# A nanobody against a YopX domain protein

The target was the YopX protein domain-containing protein from Ruthenibacterium lactatiformans.

Target sequence: MKKLWKFEWDSDYAFIGGIFKATDEQIKNAIGKTIYLGEAEGKHSEVYGVLEENDIVLVSDNPIAVKIIPEFGYNPLGYISDEDV

Starting nanobody, numbered sequentially like the target: QVQLQESGGGLVQAGGSLRLSCAVSGSISNIIMMDWYRQAPGKQRELVASLIDNIPAGYADSVKGRFTITRDNAKNTVYLQMNSLKPEDTAVYYCHAIRARRGVLGGNDHYWGQGTQVTVSS

The two are predicted to dock like this:
Amino acid sequence: MKKLWKFEWDSDYAFIGGIFKATDEQIKNAIGKTIYLGEAEGKHSEVYGVLEENDIVLVSDNPIAVKIIPEFGYNPLGYISDEDV
Amino acid sequence: QVQLQESGGGLVQAGGSLRLSCAVSGSISNIIMMDWYRQAPGKQRELVASLIDNIPAGYADSVKGRFTITRDNAKNTVYLQMNSLKPEDTAVYYCHAIRARRGVLGGNDHYWGQGTQVTVSS
């Protein structure tokens, strides 16, 4: 069952985040992995780091909310670095 | 605790407009989502509109283009502007809030208002 999650990193240079959809298992498997966002922004930043539990917050587990609310910003699960796998 | 109080319901003719208000008070830190739900007689409560981080995030298909959810941060009040009302919009409308707890293990707290009746006559 997919839920609605919020991702957020706050750095000296930028606030980066998003609203995305994932299962609990997908979240569990992503925690501790390296996320590389610099490729998603092209050449403007090299943003990467290890995804920590406190970087992600549950927004809603209501299936209707998951259906009607679109993703926006970054889904960190789509940026897991191949170097760590 | 978070306290939610709806107001602005009433009787209106089809094609008319109403604006619902939800006053938010108490400990409001980490409120990540504010919603309007509605429940018509004999039907299940359904999600109508949502804000995430004070930004409109989604609407039920049945109300898209007619309803607008907004927030006035200075008044700690969430609004539902309802235009082009139809008899099918008749329901009790509920304000709902979700407080996030930090981390993937934190979960959520849910808060509900008592509801306000909207009746749309043909």
């Amino acid at each position: 069952m997919k839920k609605l999650w919020k991702f957020e990193w706050d750095s000296d240079y930028a606030f980066i985040g998003g609203i995305f959809k994932a299962t609990d298992e997908q979240i569990k498997n992503a925690i501790g992995k390296t996320i590389y966002l610099g490729e998603a922004e092209g050449k403007h930043s090299e943003v990467y780091g290890v995804l920590e539990e406190n970087d992600i917050v549950l927004v809603s587990d209501n299936p209707i909310a998951v259906k009607i609310i679109p993703e926006f910003g970054y889904n960190p699960l789509g940026y897991i670095s191949d170097e760590d796998v | 605790q978070v306290q939610l109080q709806e107001s602005g319901g009433g009787l209106v003719q089809a094609g008319g407009s109403l604006r619902l208000s939800c006053a938010v008070s108490g400990s409001i830190s980490n409120i990540i989502m504010m919603d309007w739900y509605r429940q018509a007689p004999g039907k299940q409560r359904e999600l109508v509109a949502s804000l995430i981080d004070n930004i409109p995030a989604g609407y039920a298909d049945s109300v898209k283009g007619r309803f607008t959810i907004t927030r006035d941060n200075a008044k700690n009040t969430v609004y539902l502007q309802m235009n082009s009302l139809k008899p099918e919009d008749t329901a009790v409308y509920y304000c709902h809030a979700i407080r996030a707890r930090r981390g993937v293990l934190g979960g959520n707290d849910h808060y509900w208002g008592q509801g306000t009746q909207v009746t749309v006559s043909s």

All structures and outcomes described here were computed, and none was measured in an experiment.

## CDR2 and CDR3 at the target's surface

The first candidate combined G58D in CDR2 with I98N and R102Q in CDR3. All three original residues made only glancing contact: G58 with target I68 and I69, I98 with target V59 and S60, and R102 with target N54 and V57. Predicted binding improved, and this candidate became the template, the design on which further mutations were made.

The pose shifted. Binder D58 now lay against target P70, N98 hydrogen-bonded to target S60 and the backbone of V59, and Q102 had no persistent partner. Giving an exposed backbone a polar partner plausibly helped, but the credit could not be divided among three simultaneous mutations.

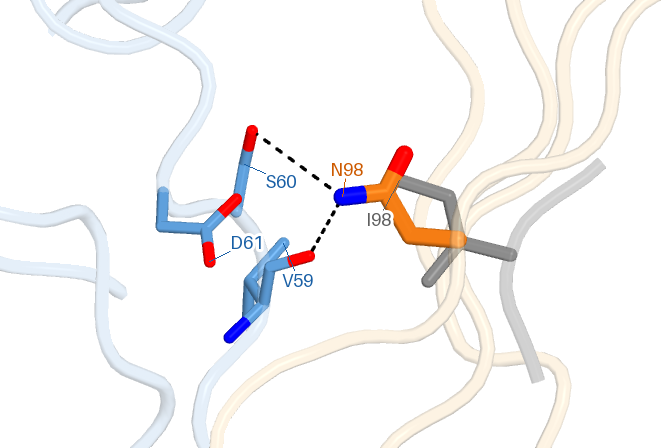
I98N beside target V59, S60 and D61, with the old side chain in gray, the new one in orange and target residues in blue. Only one of the repeated predictions is pictured each time, with dashes for its possible hydrogen bonds; some don't hold up in repeat predictions, and the text doesn't count them.

## CDR2 and the hydrophobic patch

I55N replaced an isoleucine that rested on target G18, I19 and F72. Against the template, the predicted advantage lay heavily with the template. The asparagine only grazed target I19, and binder I52 lost its own contact with that residue. A polar amide was probably a poor substitute for a branched hydrocarbon on so greasy a surface.

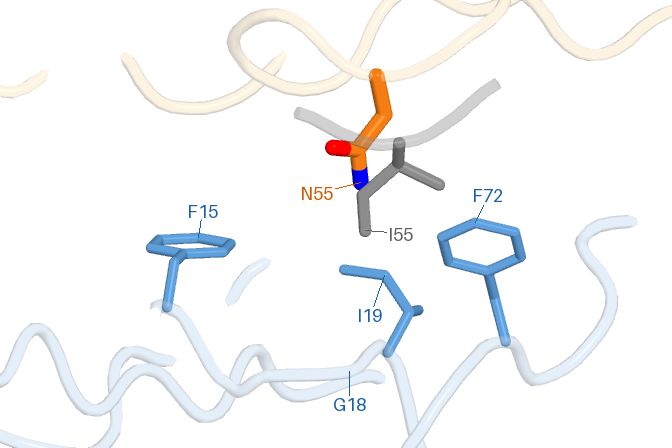
I55N with target F15, G18, I19 and F72.

S50T added a methyl group to a serine that lay against target I69. According to the prediction, the binder was no better or worse at holding the target, and the template was kept. Threonine touched the same I69, so the extra methyl apparently fitted without offering anything new.

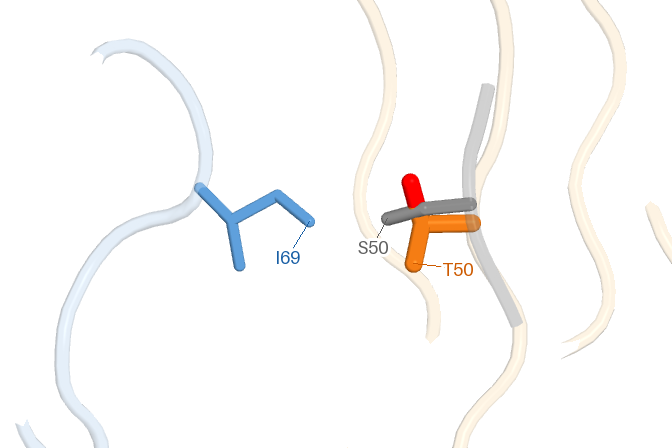
S50T next to target I69.

S50R put a long, charged side chain in place of that same serine beside target I69. The resulting binder was predicted to be far looser than the template. The model could not place it reliably, leaving no contacts to interpret. My inference is that a site suited to serine or threonine lacked room for arginine and could not satisfy its charge.

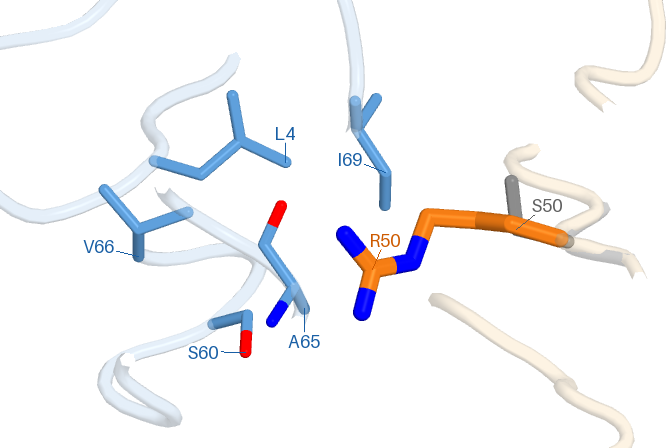
S50R laid onto the template's pose, with target L4, S60, A65, V66 and I69.

## The CDR3 loop and CDR1

G107D changed a CDR3 glycine that only brushed target L58. Carrying it, the nanobody was expected to be a weaker binder than the template. The new carboxylate sat close to target D61, and neighboring binder N108 stopped packing against that residue. Repulsion between like charges was the likely cause, though losing glycine's backbone freedom may also have mattered.

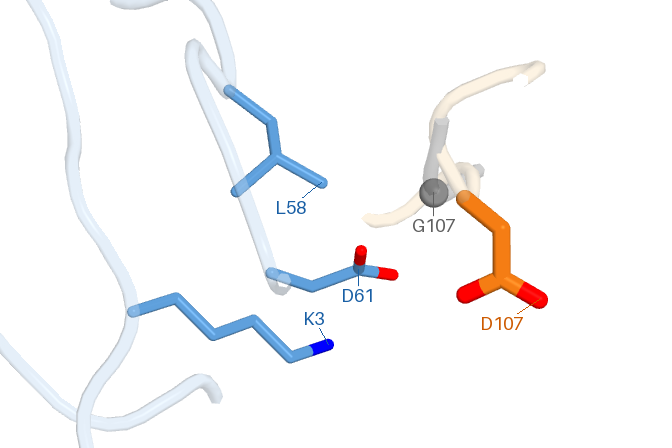
G107D with target K3, L58 and D61.

L105I moved the branch point of a leucine that leaned on target D24, I27 and K28, along a helix. Computed binding fell sharply. Isoleucine kept target I27 and K28 but traded D24 for W5. Although new contacts appeared elsewhere, binder V104 came away from target E53 and I56, and binder N108 lost its hydrogen bond to the backbone of target L58. Branching next to the main chain seems to have reseated the loop, so even an isomer was not a conservative replacement.

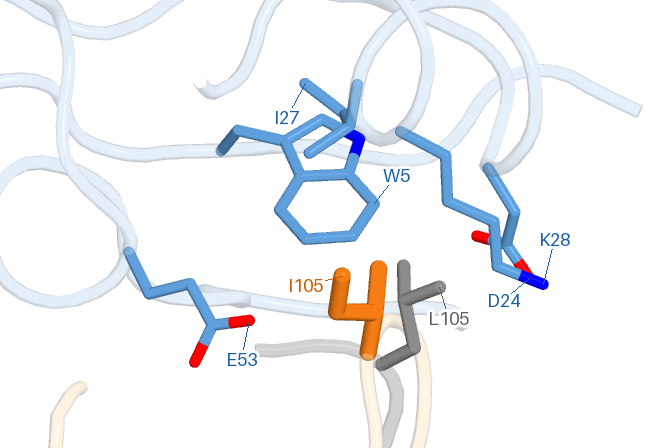
L105I among target W5, D24, I27, K28 and E53.

The next candidate joined I32P in CDR1 to L105F and G107E. In the template, I32 rested on target V59, L105 lay on the target helix, and G107 skimmed target L58. The predicted comparison favored the template by a wide margin.

Proline still met target V59, phenylalanine kept target I27 and K28 but not D24, and glutamate hardly reached target L58 and D61. Those modest changes did not explain so large a loss. A stiffened CDR1, a bulky ring at the helix or another acid near target D61 could each have contributed.

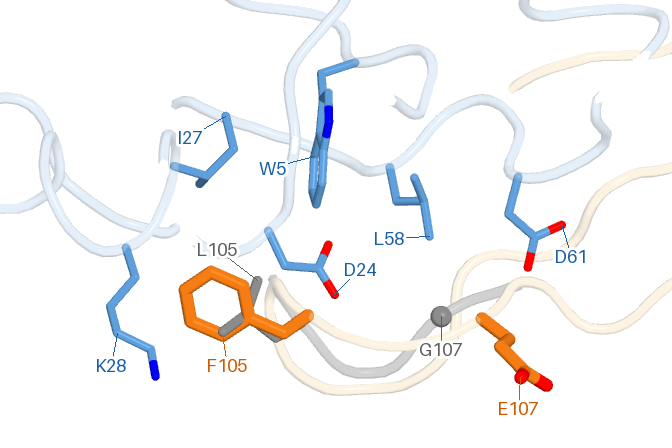
L105F and G107E with target W5, D24, I27, K28, L58 and D61.

M33R altered a CDR1 methionine that bridged target V59 and I69. According to the prediction, it made the binder much worse at holding the target. No trustworthy arrangement of the complex emerged. Methionine is flexible and nonpolar, and arginine would presumably have forced a charge between two hydrophobic side chains with nothing to compensate it.

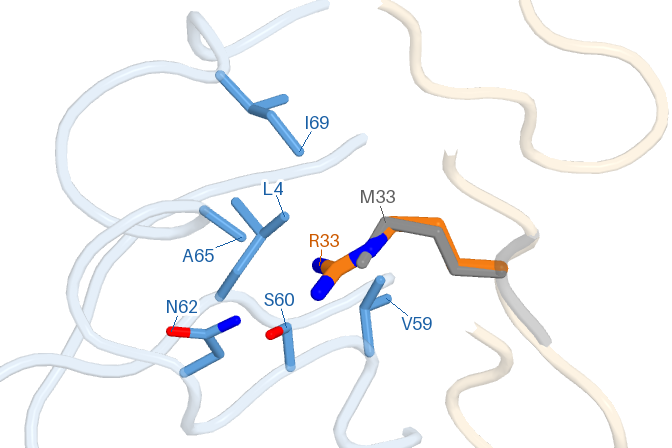
M33R superimposed on the template's pose, with target L4, V59, S60, N62, A65 and I69.

## The target's backbone from L58 to D61

P56L and D58M in CDR2 were tested together with N108Q in CDR3. Binder P56 had lain against target F72 and binder D58 against target P70, while N108 hydrogen-bonded to the backbone of target L58 and D61. The result was modelled as a looser binder than the template.

Methionine reached both target I69 and P70, and glutamine added a backbone hydrogen bond to target V59. Leucine, however, left target F72 and only grazed I19, and binder N54 lost its hydrogen bond to target E8. Removing the proline may have unsettled CDR2, although no candidate tested that alone. Extra contacts at two positions were evidently not enough.

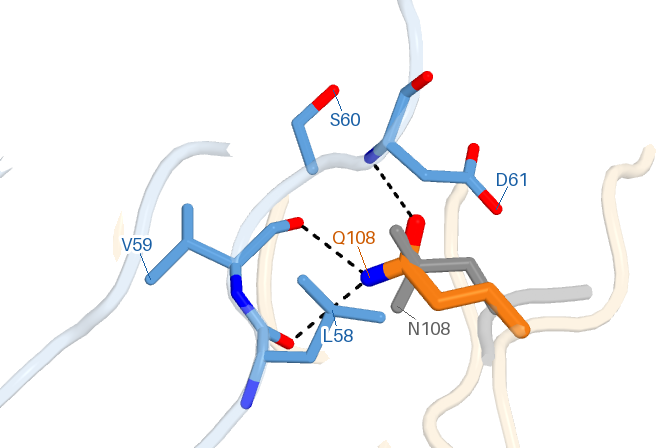
N108Q alongside target L58, V59, S60 and D61.

N98S shortened the asparagine that hydrogen-bonded to target S60 and the backbone of V59. With serine there, the nanobody was predicted to be a stronger binder, and it became the new template, still carrying G58D and R102Q. Serine kept only the bond to the target V59 backbone, while binder N108 gained contact with target S60. The smaller residue probably preserved the useful hydrogen bond and let the loop settle closer.

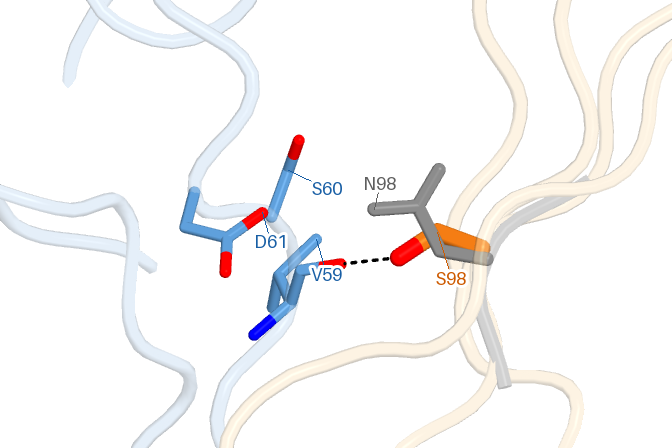
N98S with target V59, S60 and D61.

S98I restored the starting isoleucine in place of the serine bonded to the backbone of target V59. Predicted binding was greatly reduced. Isoleucine pressed against target V59 and S60 but could offer no side-chain hydrogen bond, and binder N108 lost its contacts with target S60 and D61. This suggested that position 98 needed to be small and polar, both for its own bond and to leave room for binder N108.

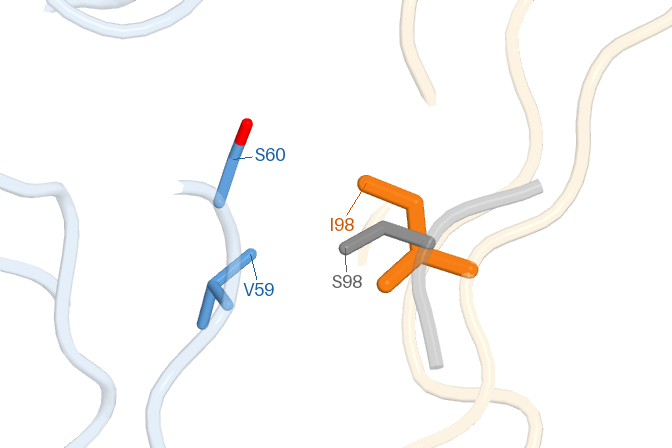
S98I against target V59 and S60.

## CDR1, CDR3 and the hydrophobic surfaces

Another candidate combined I32L, L105V and G107L. In the template, I32 covered target V57 and V59, L105 touched target D24 and I27, and G107 passed lightly over target L58 and D61. The computed advantage went strongly to the template.

Binder L32 retained only target V57, V105 left the helix for target W5, and L107 gained no real purchase. Valine, like isoleucine, branches next to the backbone, and both drifted toward target W5 from position 105. That hinted at a shared problem, though this loss could not be assigned to one mutation.

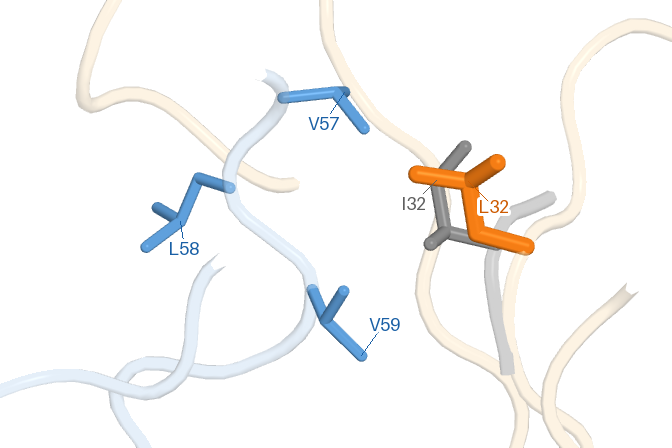
I32L, one of the candidate's mutations, with target V57, L58 and V59.

S50R was then tried on the template containing S98, where binder S50 made only marginal contact with target I69. According to the prediction, arginine again left the binder much worse at holding the target. As before, the model found no dependable way to seat it. A residue that contributes little contact can apparently still occupy a place with no room for a large, charged substitute.

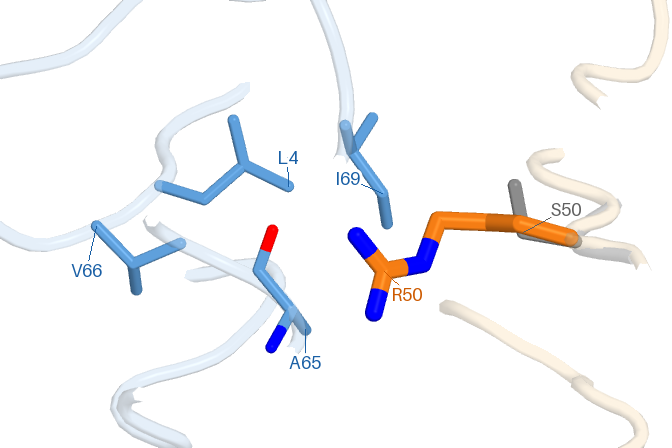
S50R laid onto the template's pose, near target L4, A65, V66 and I69.

I32L was next evaluated alone, replacing the isoleucine over target V57 and V59. It gave a looser predicted binder than the template. Leucine touched both valines, so its own contacts did not explain the difference, although binder M33 lost target I69 and binder I55 lost target F15. The drop was smaller than when L105V and G107L accompanied it, suggesting that one or both of those had added to the damage.

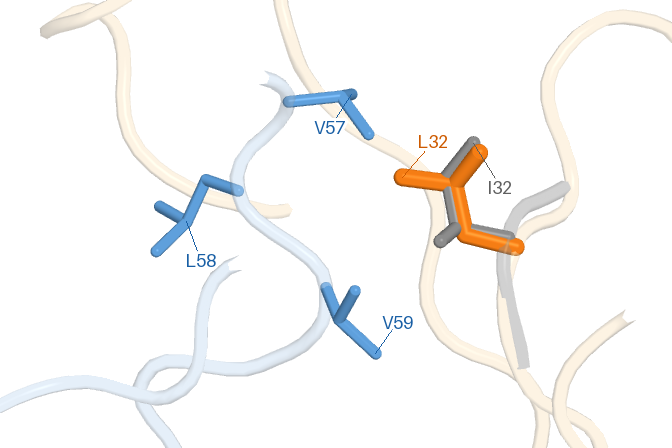
I32L alone, with target V57, L58 and V59.

## Polar contacts along the target's strands

N54F replaced a CDR2 asparagine that hydrogen-bonded to target E8 and lay against target F15. Carrying it, the nanobody was expected to be a far weaker binder than the template. The ring still touched target F15, but the bond to E8 was gone, as was binder D53's backbone hydrogen bond to target K6. Aromatic contact apparently could not repay the loss of those polar links.

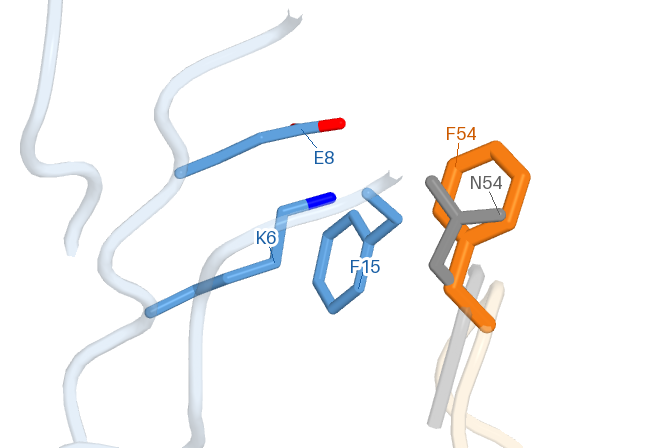
N54F with target K6, E8 and F15.

S98L put leucine in place of the CDR3 serine that bonded to the backbone of target V59. Modelled binding dropped steeply. The complex could not be placed with any confidence, but the result agreed with that for isoleucine: a larger, nonpolar side chain probably crowded the site and left the target's backbone without its partner.

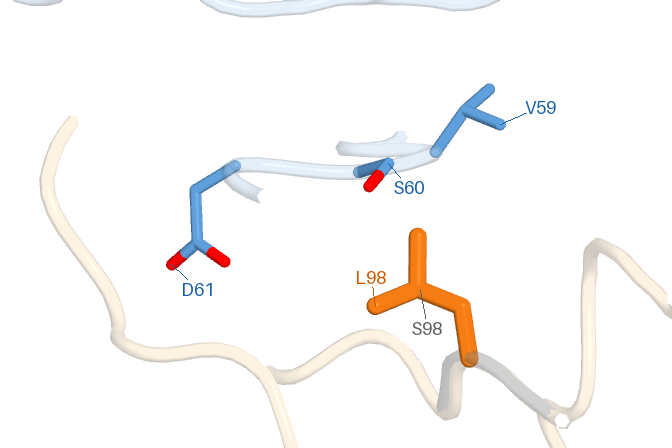
S98L superimposed on the template's pose, with target V59, S60 and D61.

N54V offered a compact hydrophobic residue in place of the asparagine touching target E8 and F15. The prediction favored the template by a large margin. Valine contacted target K6, F15 and I19 but could not hydrogen-bond to E8. Binder D53 formed a salt bridge with target K6 while again losing its backbone bond to it. Since small and large nonpolar residues both fared badly, the missing amide was a likelier explanation than size.

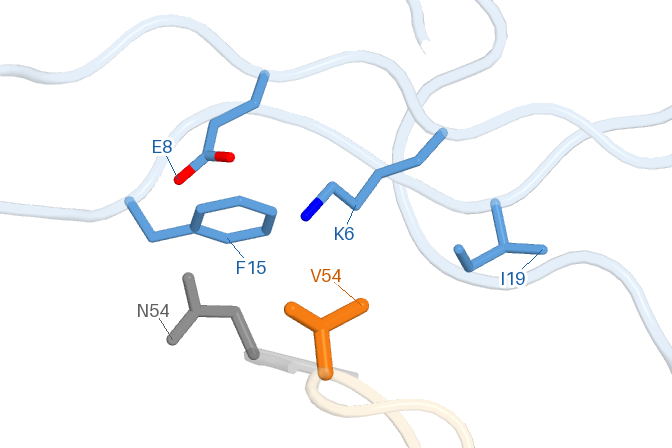
N54V among target K6, E8, F15 and I19.

## What the target wants

The best design was the N98S candidate, which differed from the start by G58D, I98S and R102Q. It was predicted to bind far better than the starting nanobody, with a confidently modelled interface.

Its sequence: QVQLQESGGGLVQAGGSLRLSCAVSGSISNIIMMDWYRQAPGKQRELVASLIDNIPADYADSVKGRFTITRDNAKNTVYLQMNSLKPEDTAVYYCHASRARQGVLGGNDHYWGQGTQVTVSS

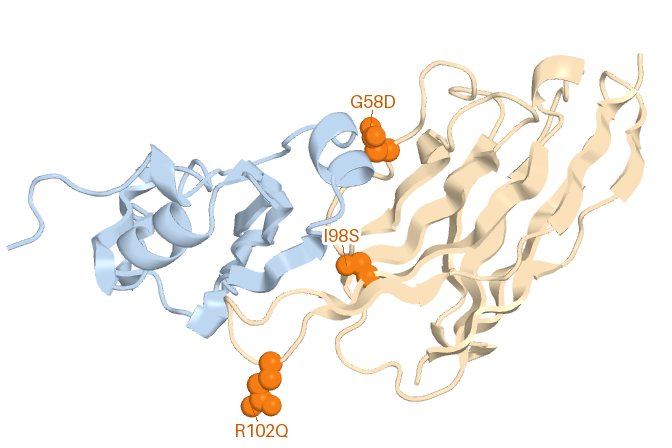
The whole final complex, with the target in pale blue, the binder in pale orange and the side chains that differ from the start as orange spheres.

The predictions favor well-fitted hydrophobic side chains over the target's nonpolar patches: binder I32 on target V57 and V59, M33 between target V59 and I69, and I55 against target F15, G18, I19 and F72. At binder position 105, they favor leucine against the target helix at D24 and I27. Binder L47, I52, P56 and V104 also supplied packing, as did Y37, which hydrogen-bonded to target N62, but none was varied alone.

They equally favor precise polar partners. Binder position 98 did best with a small hydroxyl bonded to the backbone of target V59, leaving binder N108 to follow the target backbone at L58, S60 and D61. Binder position 54 did best with asparagine reaching target E8, beside binder D53's backbone bond to target K6. Position 50 of the binder accepted serine or threonine, and nothing tried at 107 improved on glycine.

The changes to avoid, on these predictions, are arginine at binder positions 33 or 50, an acid at 107 near target D61, asparagine at 55, and nonpolar residues at 54 or 98. Even exchanging leucine and isoleucine at 32 or 105 cost predicted affinity, so shape appeared to matter as well as hydrophobicity.